# Minibinder substitutions against a sea star 3CxxC-type domain-containing protein

The target is a 3CxxC-type domain-containing protein from Asteroidea.

Target sequence: MARIIRAVMEEDFDEPVDPRDIPREFAFQTVHGRALCRGCRKCKKSWSTYLAWLTLDLRGQRIAKSWQQKCQSCQTPNQLWFPPEELERMVAVAIERMWKLQDGTYVSGRGQNQDRPAPHLQSLCERCEYGRRKCWLGRGGGQ

Starting minibinder: SVEEELDRLYEEKADELNADKSLSKEEKIKEMRKHYRKMRREFPSGEDNAIILKVHQKYMPKLN

This is the structural model for those sequences.
């Protein structure tokens, strides 16, 4: 995981990257993507989603949090698996958002959720249930 | 002052990038992001970081 984040960042920079050059206020980015439950830990059913969430620490070059989703069949929370190519795409989105925030050019429409592709079952999503930011509010305000 | 020096350095860089007709706007933005990292290394204090961000955001819209 950390190697993928570092590789995508270094490709974007065209030079070795010192993560300390990244402002702390933009270093944490929450992004969504396609992921799989490869077998629910209780009922063993497999399923997929297009709205799985990661919080990335771009300065620490790590996944800070991988948000769980409950299985629709048995309500058991599961960690999800992200295909490597999807993880790379999600990291690239996070890096560009960080740059636009740093540049002062990022537009997050008030009352809009730019990363909301489809209806979302809030009761199955750990981020909606326990996070300070609801999926339908986009990244929302923190505390 | 640090802000006056940063403003001068950013103005010089923006003028250089805008004068280079071989660069697309996207390429100029990428070069200014590299300049931002250079300024953070040359002015590493916490107080200077806020000034660098402010000046950077002033000059990014001026890239053609």
């Amino acid at each position: 995981m950390a190697r993928i984040i570092r590789a995508v960042m270094e490709e974007d920079f065209d030079e070795p990257v010192d993560p300390r050059d990244i402002p702390r206020e933009f270093a944490f980015q929450t992004v969504h993507g396609r992921a799989l439950c490869r077998g629910c830990r209780k009922c063993k059913k497999s399923w997929s989603t297009y709205l799985a969430w990661l919080t990335l620490d771009l300065r620490g070059q790590r996944i800070a949090k991988s948000w769980q989703q409950k299985c629709q069949s048995c309500q058991t929370p599961n960690q999800l698996w992200f295909p490597p190519e999807e993880l790379e795409r999600m990291v690239a989105v996070a890096i560009e958002r960080m740059w636009k925030l740093q540049d002062g050019t990022y537009v997050s429409g008030r009352g809009q959720n730019q990363d909301r592709p489809a209806p979302h079952l809030q009761s199955l999503c750990e981020r909606c249930e326990y996070g300070r930011r609801k999926c339908w509010l986009g990244r929302g305000g923190g505390q | 002052s640090v802000e006056e020096e940063l403003d001068r350095l950013y103005e010089e860089k923006a003028d250089e990038l805008n004068a280079d007709k071989s660069l697309s706007k996207e390429e100029k933005i990428k070069e200014m992001r590299k300049h931002y990292r250079k300024m953070r290394r040359e002015f590493p204090s916490g107080e200077d970081n806020a000034i660098i961000l402010k000046v950077h955001q002033k000059y990014m819209p001026k890239l053609n």

All structures and changes in binding described here are computed predictions, and none has been measured.

## Helix 2 and its arginines

Step 1 makes R37Y/R41V in the starting design and gives a poorer predicted binder. Binder R37 lies against target F13 and D21 and forms a salt bridge with target E15, while binder R41 pairs with D21. The variant has no reliable modelled position on the target. Removing positive charge beside this acidic loop may contribute, but the effects of the two substitutions cannot be separated.

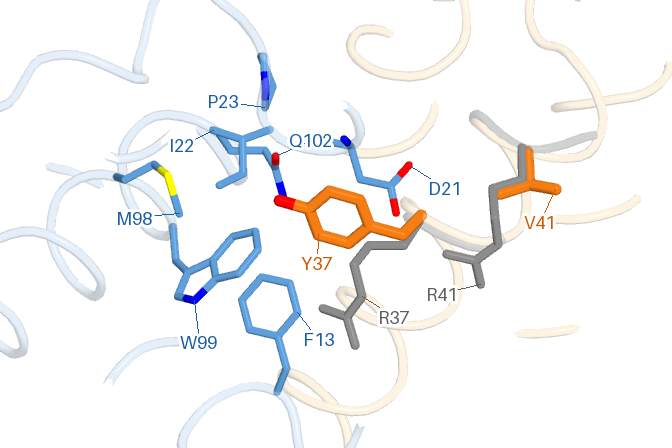
R37Y/R41V laid onto the earlier pose near target F13, D21 and W99, with old side chains in gray, new ones in orange and target residues in blue. Each close-up shows one of several predicted models, with close polar atoms joined by dashes; some don't hold up in repeat predictions, and the text doesn't count them.

In step 2, R33D is predicted to destabilize the complex greatly. Binder R33 forms salt bridges with E96 and D103 on a target helix and rests against W99 between them. No trustworthy pose emerges for the variant, but aspartate would bring a short, negative side chain toward those acids.

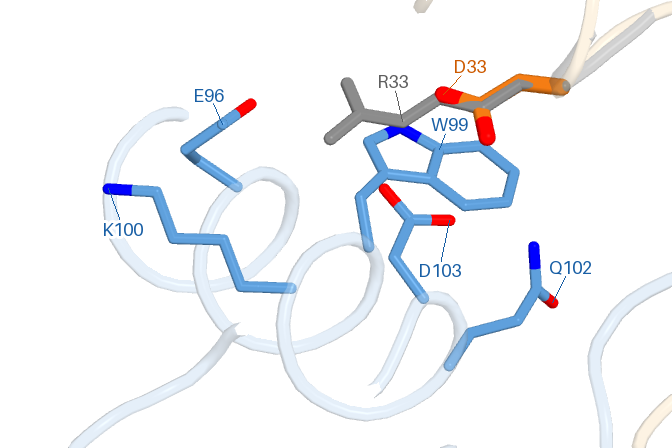
R33D laid onto the earlier pose, facing target E96, W99 and D103.

Step 3 tries R33P, and the modelled interaction gets much weaker. Proline offers no charge for target E96 and D103, and it may also distort helix 2 because it lacks a backbone NH. Where this variant would sit is uncertain.

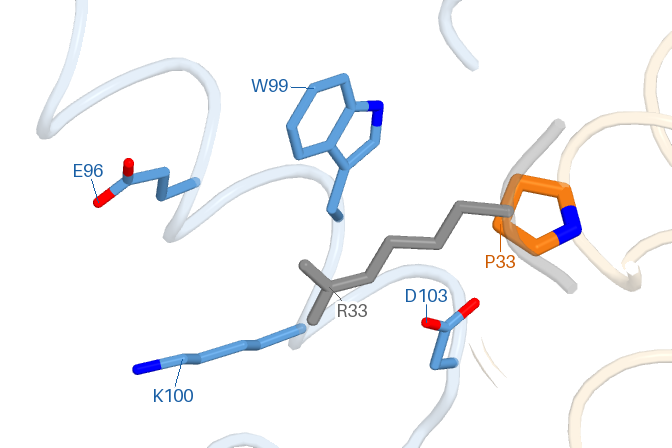
R33P beside target E96, W99, K100 and D103.

R33W, in step 4, is also a large predicted loss. Tryptophan could in principle lie against target W99, yet no convincing complex results. Since bulk does not replace the arginine, its positive charge and flexible reach are probably what matter.

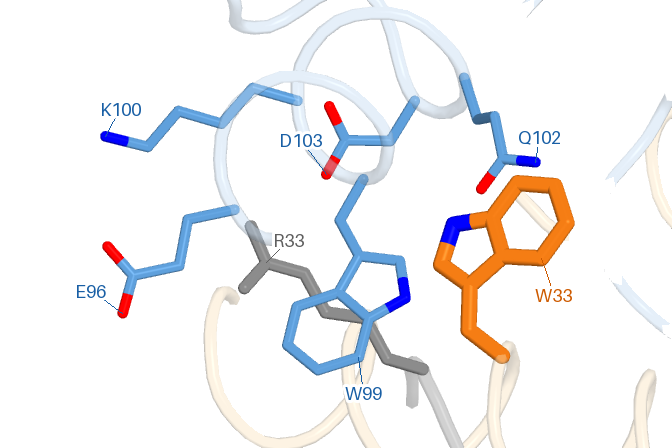
R33W with target E96, W99, Q102 and D103.

## Helices 2 and 3 around target Q102 and D103

Step 5 combines K34D/H56A and yields a much poorer predicted binder. Binder K34 only grazes target F13 and D14, whereas binder H56 leans on target Q102 and hydrogen-bonds to D103. The variant cannot be placed reliably. Alanine cannot make that hydrogen bond, and aspartate adds negative charge near an acidic loop, so either could be responsible.

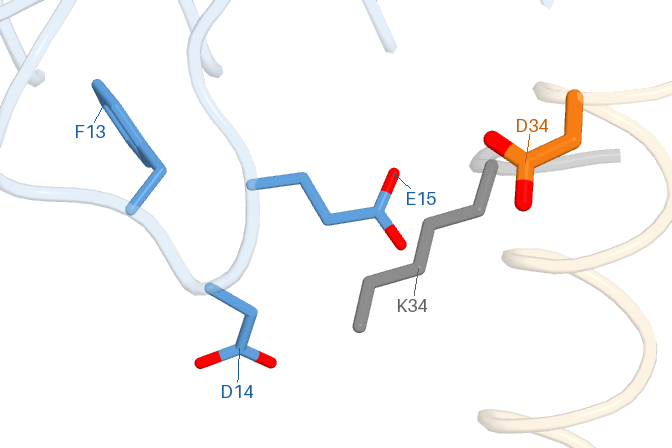
K34D next to target F13, D14 and E15.

With H56F alone, in step 6, the modelled interaction again gets much weaker. Phenylalanine keeps a ring but lacks the nitrogens with which histidine can bond to target D103. Although the pose is unresolved, this suggests that binder position 56 needs a polar group.

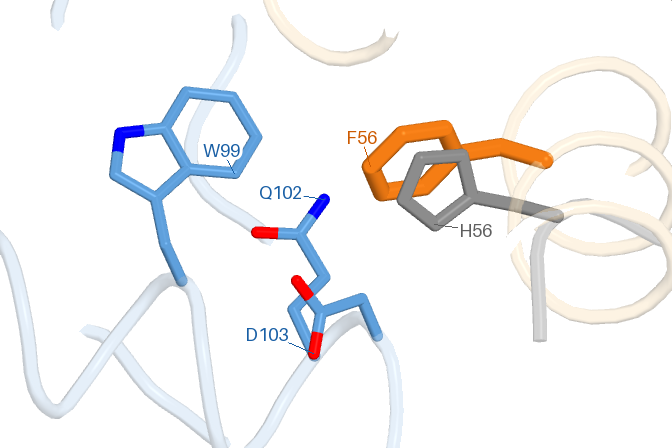
H56F near target W99, Q102 and D103.

Step 7, Y36N/M60N, is predicted to destabilize the complex severely. Binder Y36 sits against target P23 and Q102, and binder M60 against target D103. The smaller, polar asparagines probably give up much of this packing, though there is no dependable structure to check and neither substitution is isolated. The starting design is still the running best.

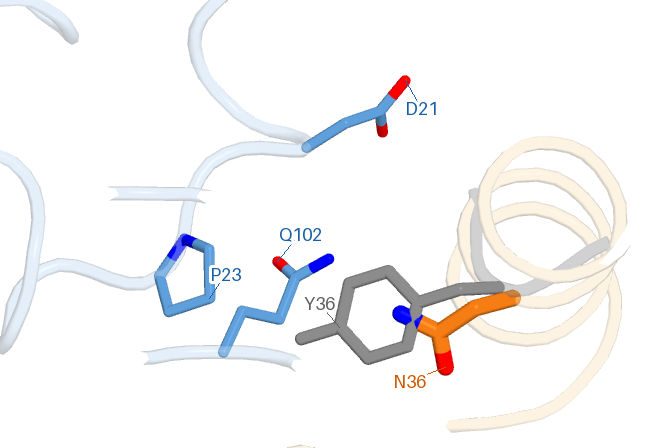
Y36N laid onto the earlier pose beside target D21, P23 and Q102.

## Helix 2 along the target's loop and helix

Step 8 introduces R37V/R41K, which is a better predicted binder. Binder V37 keeps the packing against target F13 and D21 but gives up the salt bridge to E15. Binder K41 only brushes target D21, where arginine formed a salt bridge, and binder H56 loses its packing against target Q102.

These contacts do not explain the gain. Comparison with step 1 hints that a compact side chain at 37, a positive charge at 41, or both suit this surface. R37V/R41K is carried forward as the running best.

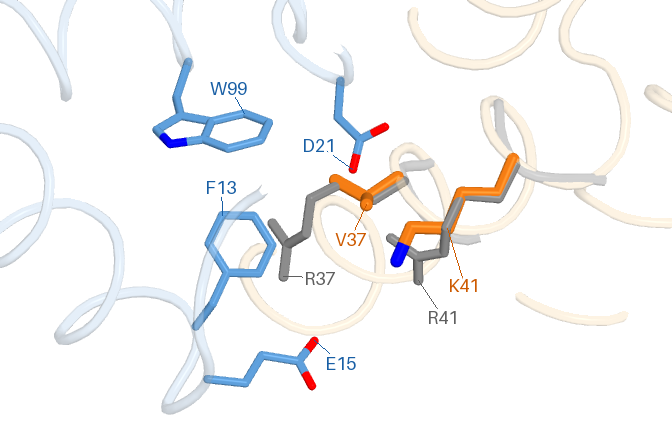
R37V/R41K among target F13, E15, D21 and W99.

Step 9 repeats R33P on this new background, and the predicted loss is again large. The variant finds no well-defined position. The changes further along helix 2 evidently do not make up for removing the arginine that links to target E96 and D103, or for a proline within the helix.

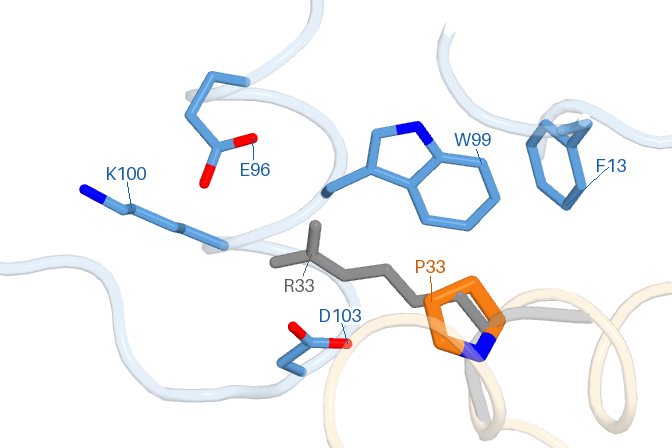
R33P laid onto the earlier pose near target F13, E96, W99 and D103.

In step 10, R40F is predicted to stabilize the complex greatly. Binder R40 hydrogen-bonds to the backbone of target R20 and touches P23, but it also lies close to the like charge of target R59. F40 instead spreads across target D21, I22, P23 and R24, and binder L53 gains contact with target E25. Broader packing and relief from repulsion plausibly outweigh the lost hydrogen bond in this background. R40F joins the running best.

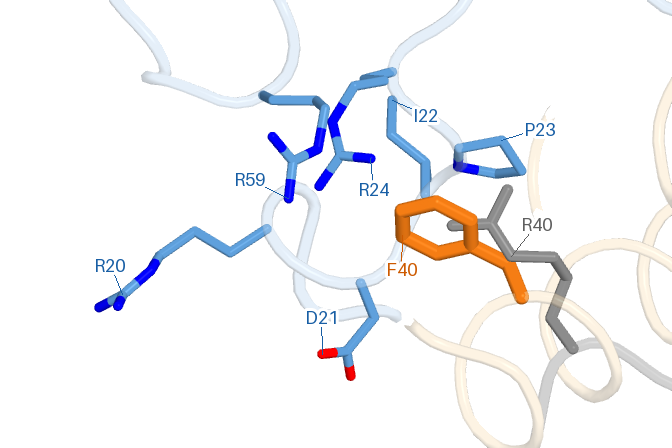
R40F beside the target stretch from R20 to R24 and target R59.

Y36N/V37I, in step 11, makes a much poorer predicted binder. Binder N36 hydrogen-bonds to target Q102 but loses the tyrosine's packing there and at P23. Binder I37 reaches target V17, D21, P23 and W99 while leaving F13. Elsewhere, binder F40 loses target I22 and R24, and binder K34 loses a hydrogen bond to the backbone of target F13. The new contacts apparently do not repay these losses, although this step cannot divide the cost between the substitutions.

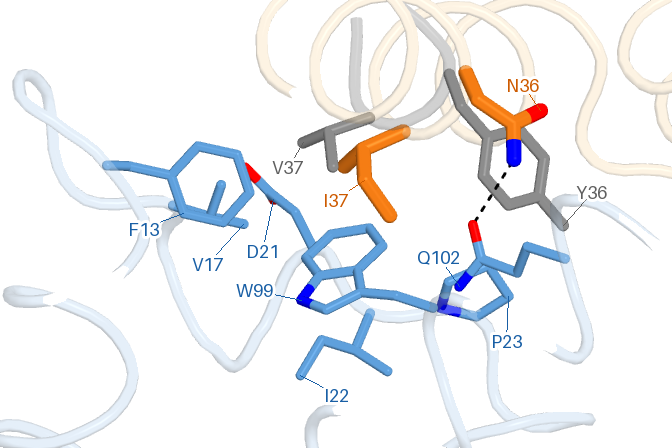
Y36N/V37I with target F13, V17, D21, P23, W99 and Q102.

Step 12 tests R33N, and the modelled interaction weakens sharply. In the running best, binder R33 touches target F13 as well as W99 and still bridges to E96 and D103. Asparagine gives no credible pose, which suggests that polarity without length or charge is insufficient here.

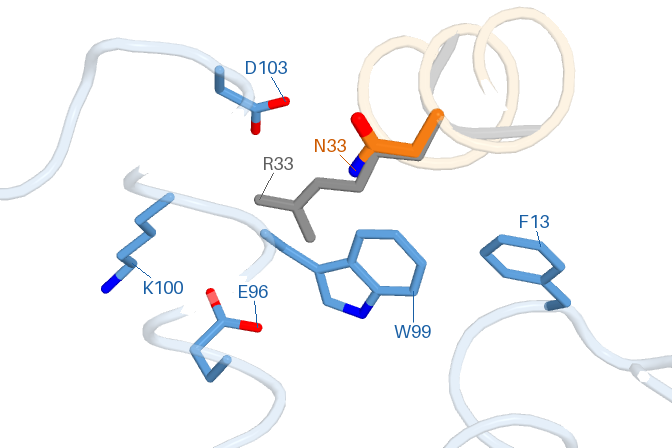
R33N laid onto the earlier pose among target F13, E96, W99 and D103.

Step 13, F40R/N49Q, leaves predicted binding about the same. The restored binder R40 touches only target P23, and binder Q49 has no lasting partner, where N49 skimmed target R24 and E25. Among other shifts, binder Y36 trades target P23 for packing against W99 and a hydrogen bond to Q102, and binder L53 picks up target F26.

These rearrangements may offset the missing ring. Given step 10, the tie suggests that the advantage of phenylalanine depends on its surroundings. The running best keeps F40 and N49.

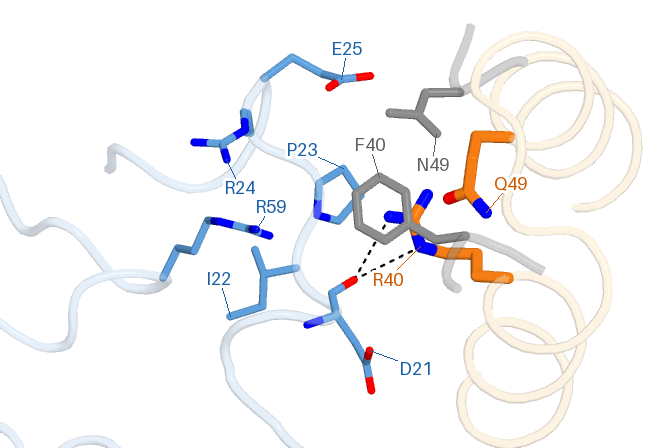
F40R/N49Q near target P23, R24, E25 and R59.

Y36N by itself, in step 14, brings a large predicted loss. The asparagine hardly reaches target Q102 and no longer covers P23. Binder R33 also loses its salt bridge to target E96, while binder K34 leaves target F13 to pair with E15. The tyrosine ring therefore seems to help seat helix 2, and its removal may account for much of the loss in steps 7 and 11.

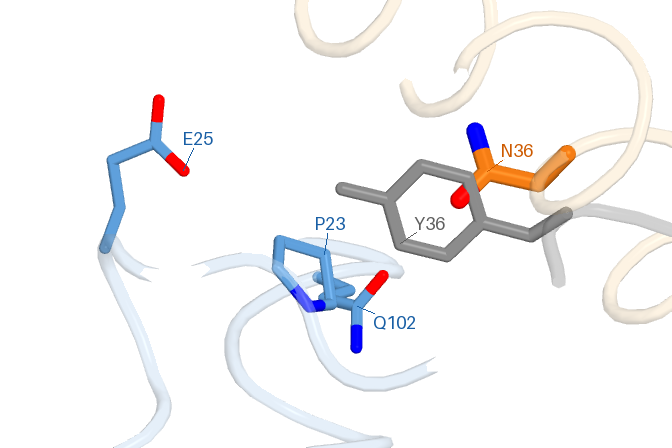
Y36N facing target P23, E25 and Q102.

## The edges of the interface

Step 15 makes Q57I, which is predicted to destabilize the complex strongly. Binder Q57 hydrogen-bonds to the backbone of target L101 and Q102 and lies against D103 and G104, where the target helix ends. Backbone carbonyls are often exposed at such an end, and an amide can donate hydrogen bonds to them. Isoleucine cannot, which may be why the variant has no settled pose.

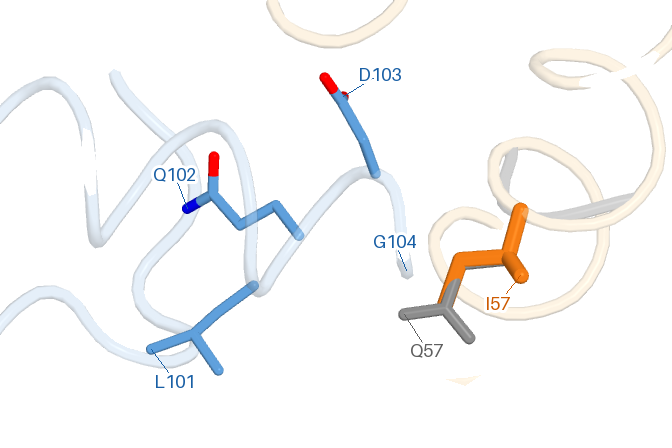
Q57I laid onto the earlier pose at target L101, Q102, D103 and G104.

In step 16, K34Y gives a much poorer predicted binder. Binder K34 rests on target F13 and hydrogen-bonds to its backbone. The variant's placement is uncertain, but a rigid, neutral ring may fit this acidic loop less well than a flexible, positive lysine.

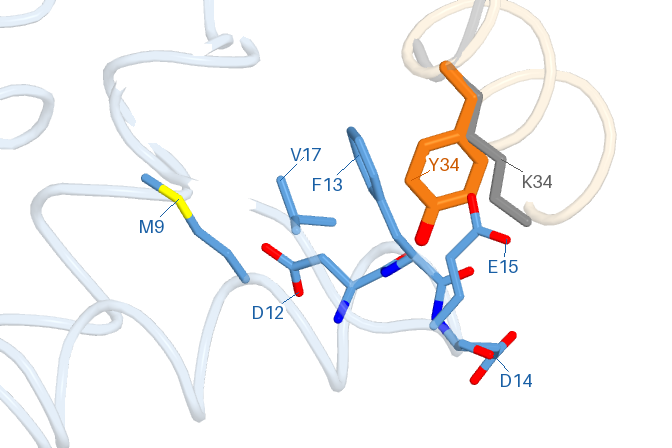
K34Y laid onto the earlier pose beside target D12, F13, D14 and E15.

The modelled interaction also gets much weaker with K30N, in step 17. Binder K30 makes only glancing contact with target E11 and D12, and the variant has no reliable pose, so direct contacts do not explain a loss this large. Longer-range attraction between lysine and the acidic loop is one possibility.

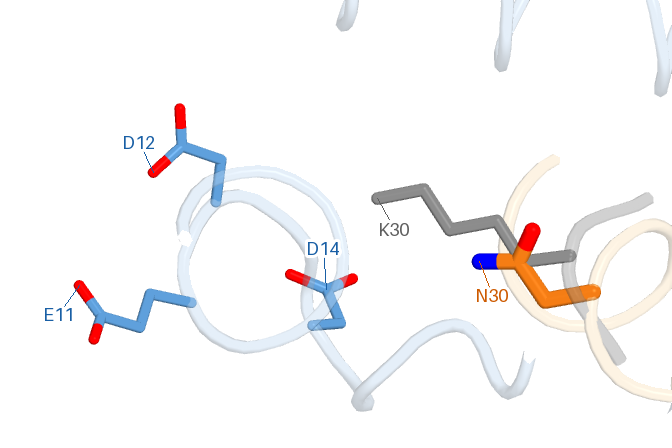
K30N near target E11, D12 and D14.

Step 18 introduces N49K, a predicted gain. Binder N49 scarcely meets target R24 and E25, whereas K49 forms a salt bridge with target D21 and the pose shifts. Binder K30 now pairs with target D12, and binder Y36 leaves target P23 to lie against W99 and hydrogen-bond to Q102. Binder V37 loses target D21, and binder K34 loses its bond to the backbone of target F13.

Better charge pairing along the loop is a likely reason for the gain, consistent with neutral glutamine finding no partner in step 13. N49K is carried into the running best.

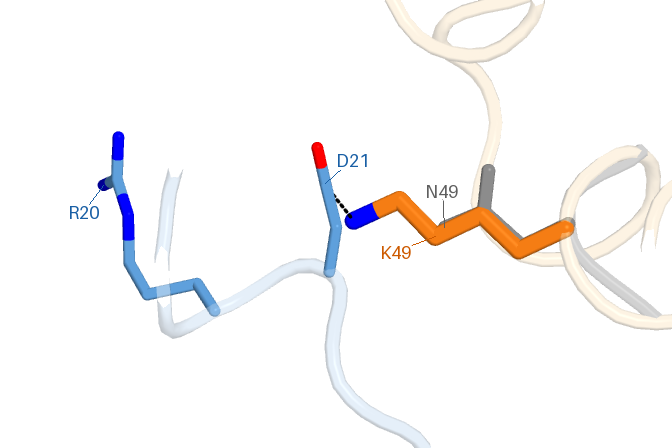
N49K beside target R20 and D21, with the old binder laid onto the new pose.

M60I, in step 19, leaves the modelled interaction essentially unchanged. Isoleucine lies against target D103 as methionine does, although binder K30 loses its packing against target D12. Either nonpolar side chain appears adequate here, and the running best retains M60.

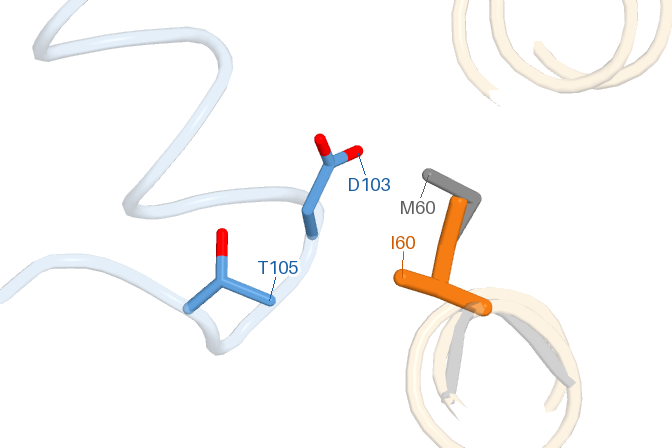
M60I next to target D103 and T105.

## The whole interface

The best design overall is the one from step 18, which carries R37V/R40F/R41K/N49K. It is a much better predicted binder than the starting design, and its interface is modelled with confidence.

Its sequence: SVEEELDRLYEEKADELNADKSLSKEEKIKEMRKHYVKMFKEFPSGEDKAIILKVHQKYMPKLN

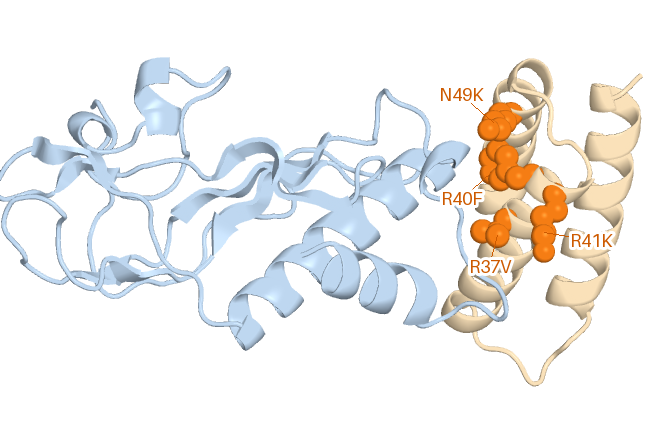
The whole final complex, with the target in pale blue, the binder in pale orange and the side chains of R37V/R40F/R41K/N49K as orange spheres.

At the target helix, the predictions favor arginine at binder position 33, reaching target E96 and D103 while lying against W99 and F13. They also favor tyrosine at 36, against target W99 and Q102. On binder helix 3, the preferred side chains are hydrogen bonders at 56 and 57: histidine for target D103 and glutamine for the backbone of target L101 and Q102. Binder L53, which is never varied, covers target F26 and Q102, and position 60 accepts methionine or isoleucine.

Along the target's acidic loop, the predictions favor positive charges around a nonpolar patch. Binder K30, K41 and K49 pair with target D12, E15 and D21, respectively. Binder K34 rests on target F13, binder V37 on target F13 and W99, and binder F40 on target D21. V37 and K41 are supported only as a pair, and the benefit of F40 appears to depend on context.

The predictions argue against replacing binder R33 with an acidic, short polar or aromatic residue, or with proline. They likewise disfavor shrinking binder Y36 to asparagine, putting nonpolar side chains at 56 or 57, and giving up the lysines at 30 or 34, even where a lysine's contact with the target looks slight.